A tryptophan stands out from the long helix of our target, a YxeA family protein from Lactococcus. Around it, the site runs from a largely hydrophobic helical face to neighbouring strands and loops. Our minibinder has 93 residues in three helices. When I speak of structures or effects on binding, I mean computed predictions, never measurements.

Here is the target: MKKIILLYSAVFLIIGGSAYSWYQSQYKGDNYYVRIYDEYKPSEKEVYKKGKKVIRYTYTVQGFDEKGDSQILKFSTFYKIKPYSYLEIFYNEENGSVDWVGRDRSEIPKNALEQLQ

And here is the starting binder: SRKEEIKELAKFLKEQLKINIKIIKEPYDKMVERRKKGKKEYNPEGDEKIKEIKKHYNRLKKIEKNPSKFLKKIFGDLVSEEELKLIVSIVKN

Predicted structure:
Amino acid sequence: MKKIILLYSAVFLIIGGSAYSWYQSQYKGDNYYVRIYDEYKPSEKEVYKKGKKVIRYTYTVQGFDEKGDSQILKFSTFYKIKPYSYLEIFYNEENGSVDWVGRDRSEIPKNALEQLQ
Amino acid sequence: SRKEEIKELAKFLKEQLKINIKIIKEPYDKMVERRKKGKKEYNPEGDEKIKEIKKHYNRLKKIEKNPSKFLKKIFGDLVSEEELKLIVSIVKN
């Protein structure tokens, strides 16, 4: 009995809960769409990356989901975003902006695009 | 019996490997797919997450493909050589 329980514990330690917990933190979320207007000025902060000082740019912008509902989003980059770019931001309430990618205007849902004009 | 308990453990391990490989691969595939449509700009920190996900995926795939070395390290002190061979054979199939 105790020996078989130890074997199952070893299985769970290797395989189980850490993968599931990581999945929850990285995979669940909703898409929001933003447009980076020329007047948006990111905050700048010097940080260390691999022993070198670089500038981290943090944008705080209003985004809209596919239904047109708004959310204030904060995300960071190591370069300034080209003005008037459209971004898709994958947002999780627990972890914030998990990831983002640039999009063409034709890829923006209609209800969100109407809000981004 | 002990032999049946070991068989059930090995089947459980095999299933958990399959499940966890799928759990890790899904966010990896979605992050990669997002980048296929985004042509100019993307989150560079997302690339580091993709690399980390890929490392975790590859580690579990290595265990799934070649379990004898990894399972000996984990179970070698807990089971007999015969039991270890049984576990490895079930996980491989």

Each step edits the binder and is compared with the incumbent, the best design so far. Only a design predicted to be better replaces it.

We begin with Q16L, which is predicted to be damaging. The glutamine, in the binder's first helix, lies against target I15. Leucine looks like a natural partner for isoleucine, yet the edited binder cannot be placed reliably, so no contacts explain the result.

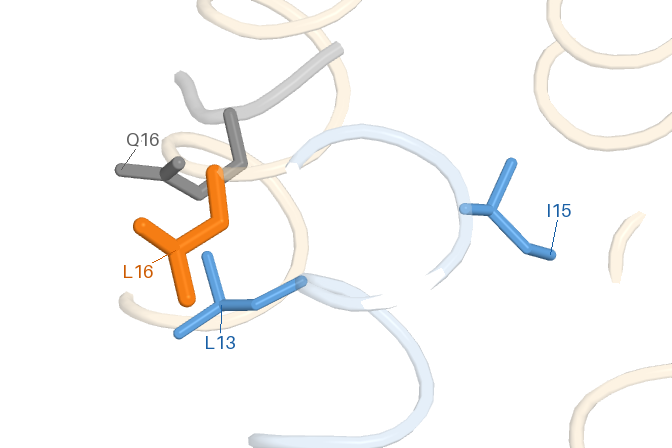
Q16L beside target L13 and I15, with the old side chain gray, the new one orange and target residues blue. Only one of the repeated predictions is pictured each time, with dashes for its possible hydrogen bonds; the discussion ignores those that don't recur across predictions.

Next, N43Y is predicted to be tolerated. This loop asparagine hydrogen-bonds to target D99 and, backbone to backbone, to target W100. Tyrosine gives up those bonds but stays against W100, where aromatic contact may compensate. We keep the starting design.

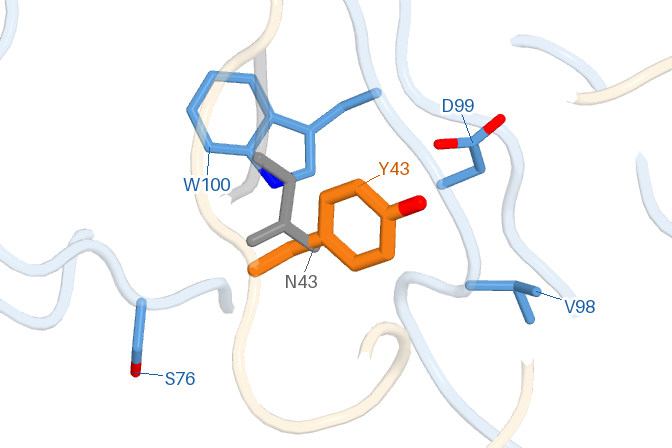
N43Y with target D99 and W100.

With F12V+K37W+L60F, predicted affinity is lower. Binder F12 covers target Y8, V11 and F12, loop residue K37 skims target R103 and E107, and L60 in the second helix meets target I15. Valine could leave a hollow and the new rings could crowd, but the modelled complex is too uncertain to tell.

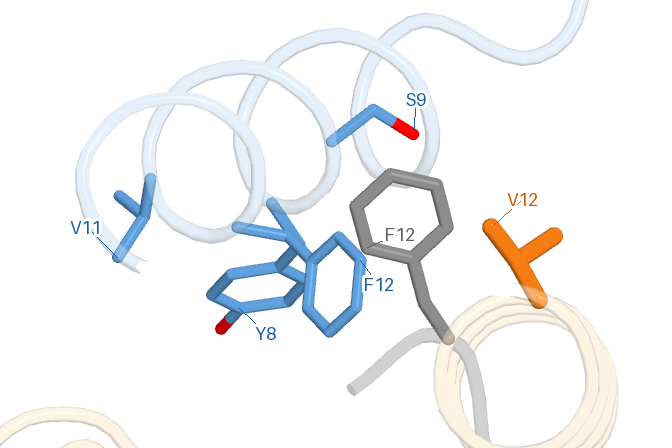
F12V with target Y8, V11 and F12.

N20H+F75L is predicted to be damaging. In the incumbent, N20 touches target I15, and F75 in the third helix rests on target L7 and A10. One side chain grows, the other shrinks, and without a dependable placement we cannot blame either.

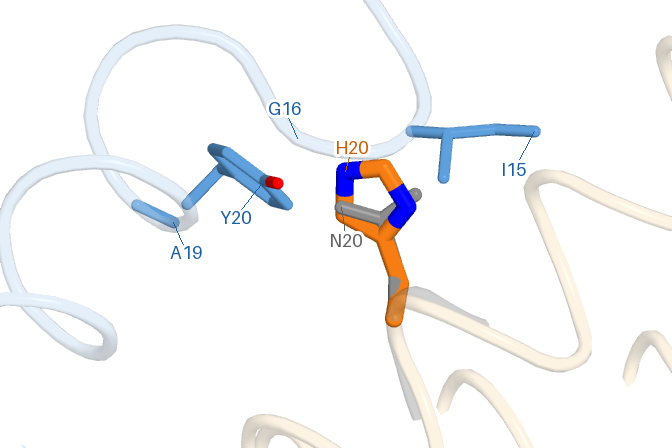
N20H with target I15, G16 and A19.

For F12Y+I24M+L78V, the prediction is lower affinity. Tyrosine brings a hydroxyl to a hydrophobic patch, valine shortens the loop residue touching target L7, and methionine replaces an isoleucine with no steady partner. The binder's position is again unresolved, so the cause stays open.

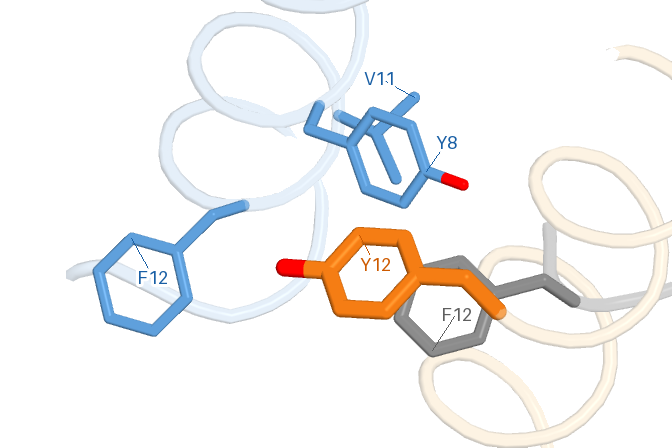
F12Y with target Y8, V11 and F12.

K37I+E41F is predicted to be tolerated. In the binder's loop, isoleucine settles against target R103. Phenylalanine gives up glutamate's contact with target Y79 and its hydrogen bond to the target K82 backbone, but reaches target L87 while retaining W100 and G102. The trade appears even, and neither edit is kept.

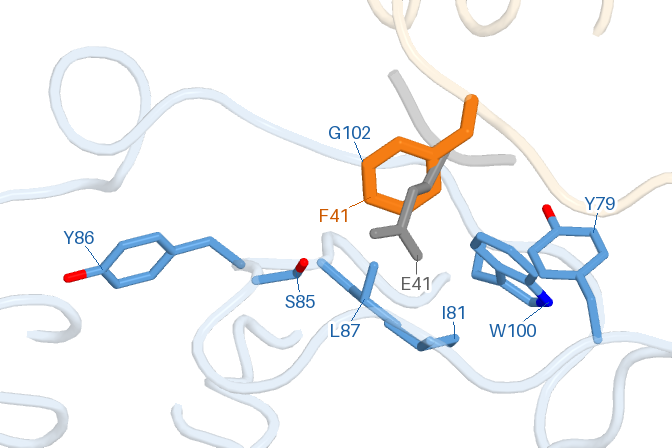
E41F with target Y79, L87, W100 and G102.

Now Q16L+P27V+E41F, which is predicted to be advantageous and becomes the incumbent. Leucine stays against target I15, and phenylalanine again finds target L87 and W100. Valine keeps proline's partners, target W22, Y23 and Y27, while neighbouring binder I23 and I24 gain target A19 and W22, respectively. Removing a proline may regularize the first helix, but no variant isolates that edit. Notice that Q16L, unfavorable alone, is carried forward in this company.

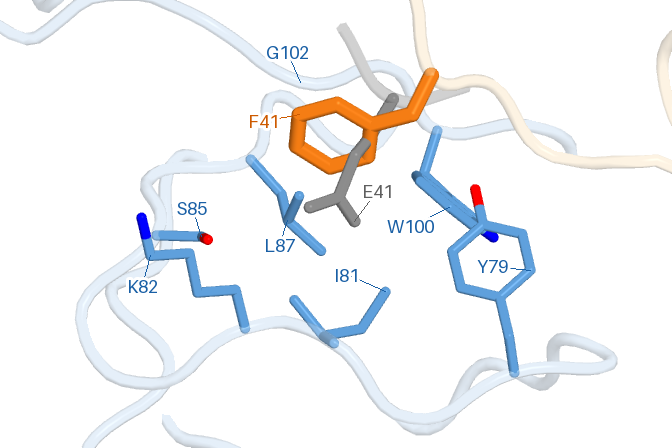
E41F with target L87, W100 and G102.

K39R+L71S+I74M gives lower predicted affinity. Arginine preserves lysine's salt bridge to target D104, and methionine reaches target I14 where isoleucine only brushed A10. Position 71 has no steady target contact either way, so serine may instead weaken the binder's own core.

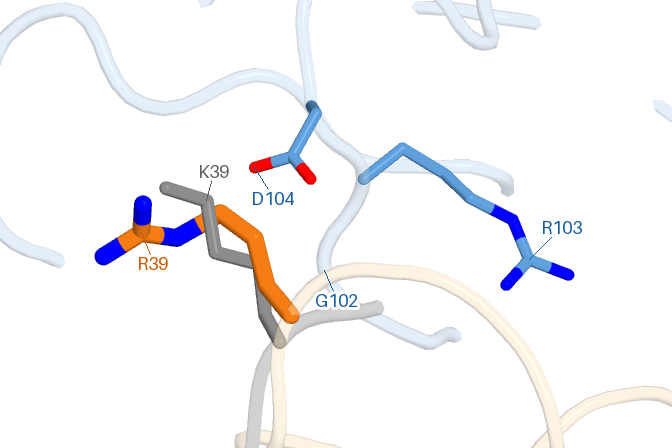
K39R with target G102, R103 and D104.

V27M is predicted to be severely damaging. Methionine keeps target W22 and Y23 but trades Y27 for Q26. Binder K30 also loses its hydrogen bond to the target Y27 backbone and its contact with target F90. This aromatic cluster seems to suit a compact side chain better than a long, flexible one.

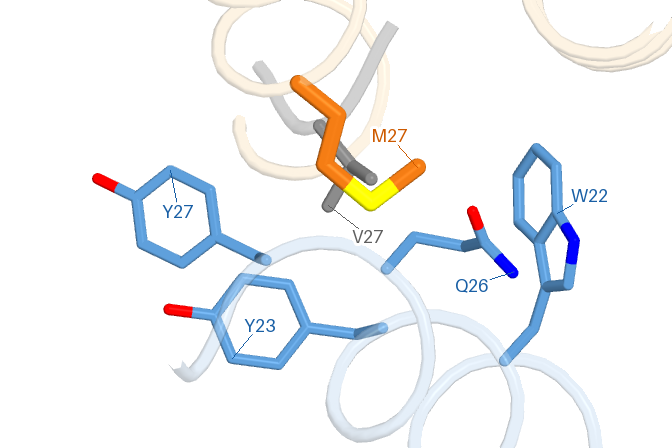
V27M with target W22, Y23, Q26 and Y27.

Predicted affinity is lower with I23P. Isoleucine spans target A19 and Y23, whereas proline reaches only Y23, and binder M31 slips off target W22 and Q26. Proline lacks the amide hydrogen a helix needs, so the disturbance plausibly travels along the backbone.

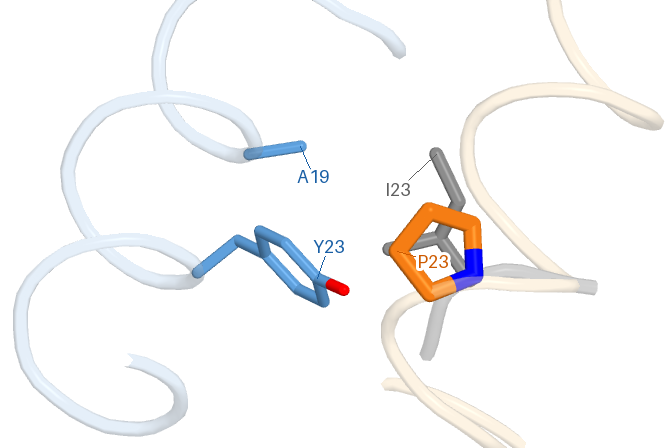
I23P with target A19 and Y23.

With E5L+R34V, predicted affinity is far lower. Binder E5 touches target I4, while R34 lies against target F90, forms a salt bridge with D99 and has a backbone hydrogen bond to R103. Valine has neither arginine's reach nor its charge, a plausible cause, though the edits come together and yield no trustworthy complex.

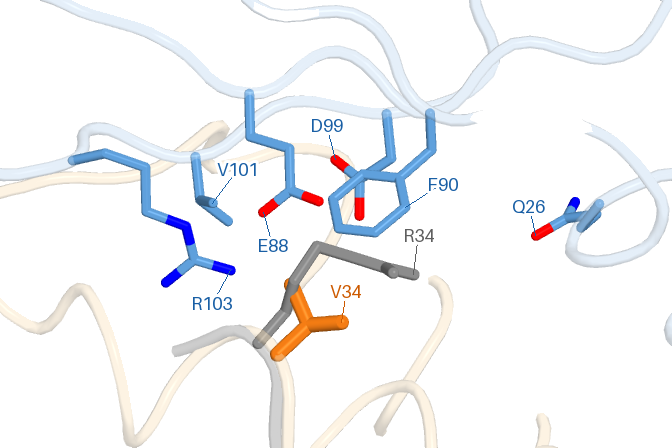
R34V with target F90, D99 and R103.

V27Q+R35N+I74Q is predicted to be heavily damaging. It puts a polar amide among target W22, Y23 and Y27, removes the charge pairing binder R35 with target D99, and makes a residue near target A10 polar. Any of these could matter, and the binder cannot be located with confidence.

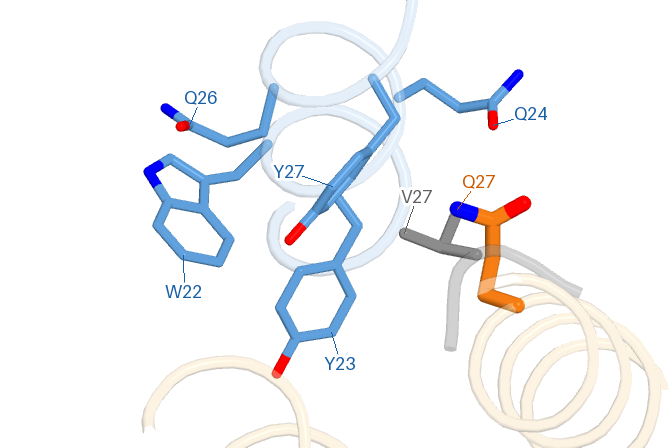
V27Q with target W22, Y23 and Y27.

I24V leaves predicted affinity much lower. Isoleucine touches target A19 and W22, but valine, one carbon smaller, keeps only A19. Binder M31 and E52 lose the tryptophan too, suggesting that this small piece of side chain helps seat the surrounding interface.

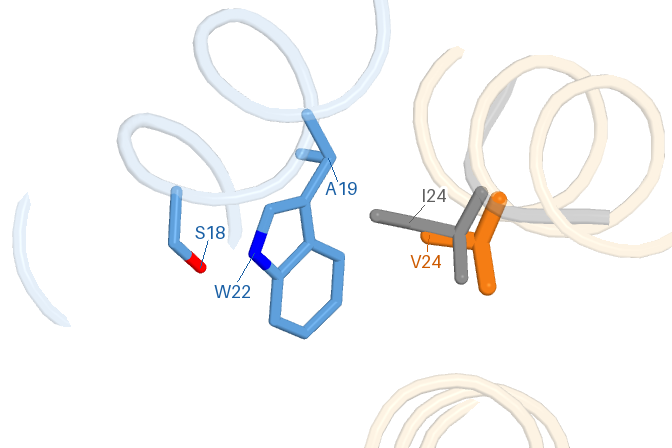
I24V with target A19 and W22.

After N20D, predicted affinity is about unchanged. Aspartate keeps asparagine's contacts with target I15 and A19 and adds a modelled hydrogen bond to the target G16 backbone. The cost of a charge beside hydrophobic residues may offset that gain. The incumbent stays.

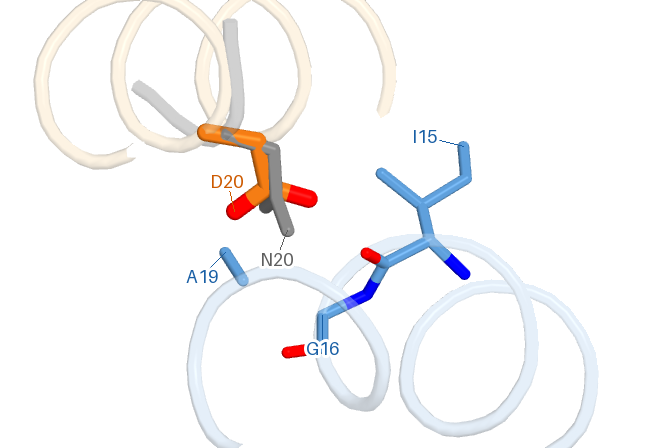
N20D with target I15, G16 and A19.

At the same position, N20S is predicted to be advantageous, and we carry it forward. Serine only grazes target I15, G16 and A19, while binder L17 regains target I15. Perhaps a smaller side chain lets the helices sit more comfortably together, which would fit the lack of benefit from aspartate, similar in size to asparagine.

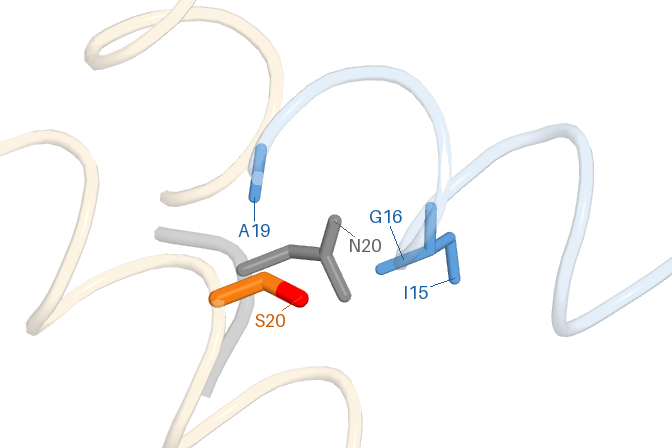
N20S with target I15, G16 and A19.

With E26K+V79L, predicted affinity is higher, and both edits join the incumbent. In the first helix, lysine rests against target Y27, which glutamate scarcely reached; its long, positively tipped chain suits an aromatic ring. Loop position 79 remains marginal to target L7, though binder F75 gains target A10 and binder L78 moves from target L7 to K3. The credit cannot be divided.

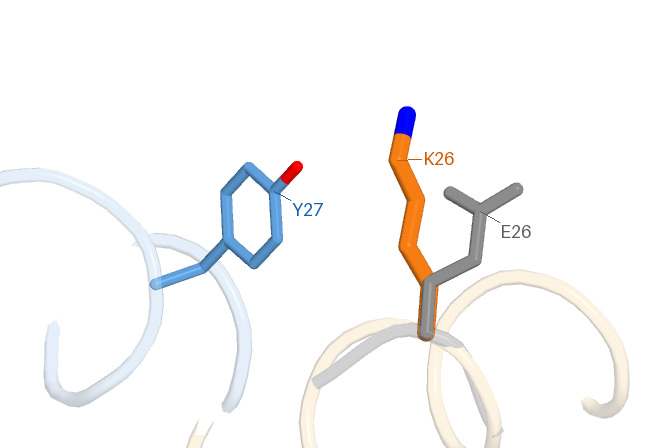
E26K with target Y27.

E5L+H56Q+R59F is predicted to be tolerated. Leucine touches target M1 instead of I4. In the second helix, glutamine preserves histidine's hydrogen bond to target S18, and phenylalanine reaches target I14 where arginine had no steady partner. Contacts lost between the first helix and target L7 and V11 may cancel the gains, and nothing is kept. E5L's presence here strengthens the earlier suspicion of R34V.

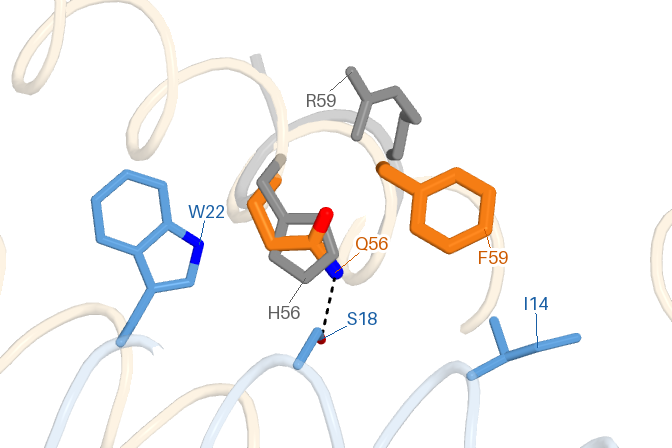
H56Q and R59F with target I14, S18 and W22.

Y42T+L60H is predicted to be damaging. Threonine retains the loop's backbone hydrogen bond to target Y79 and adds contact with V101. Histidine hydrogen-bonds to the backbone of target I15, a residue leucine only skimmed. But binder I24 loses target W22 and binder K30 loses target F90, which may outweigh the new contacts.

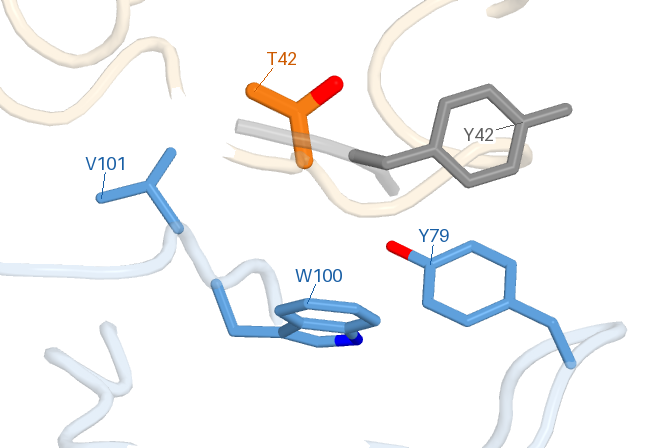
Y42T with target Y79, W100 and V101.

The best design overall therefore carries Q16L+N20S+E26K+P27V+E41F+V79L. Its predicted affinity is far higher than at the start, and its interface is modelled with confidence.

Here is its sequence: SRKEEIKELAKFLKELLKISIKIIKKVYDKMVERRKKGKKFYNPEGDEKIKEIKKHYNRLKKIEKNPSKFLKKIFGDLLSEEELKLIVSIVKN

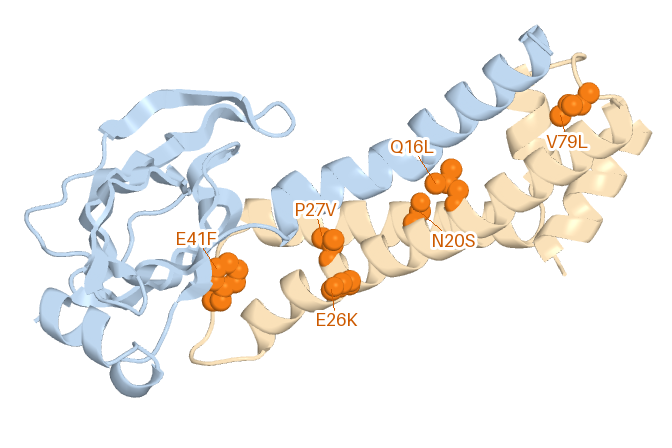
The final complex, with the target pale blue, the binder pale orange and the side chains that differ from the start as orange spheres.

So what does this target want? The predictions favor close hydrophobic packing around target A19, W22, Y23 and Y27, with isoleucines at binder positions 23 and 24 and a compact valine at 27. They favor a small serine at binder position 20. Further along the target helix, binder L9, F12, L16, F70 and F75 cover the face from target L7 to I15, though their individual worth is unsettled.

Toward the strands and loops, the favored design pairs binder R34 and R35 with target D99, and binder K39 with target D104. It also sets binder F41 against target W100 and binder K26 against target Y27, both adopted alongside other edits.

The predictions argue against shortening binder position 24, lengthening 27 or putting proline at 23, and they suggest caution about stripping the charges facing target D99. An extra hydrogen bond or hydrophobic contact is not enough in itself, especially when the fit around target W22 loosens.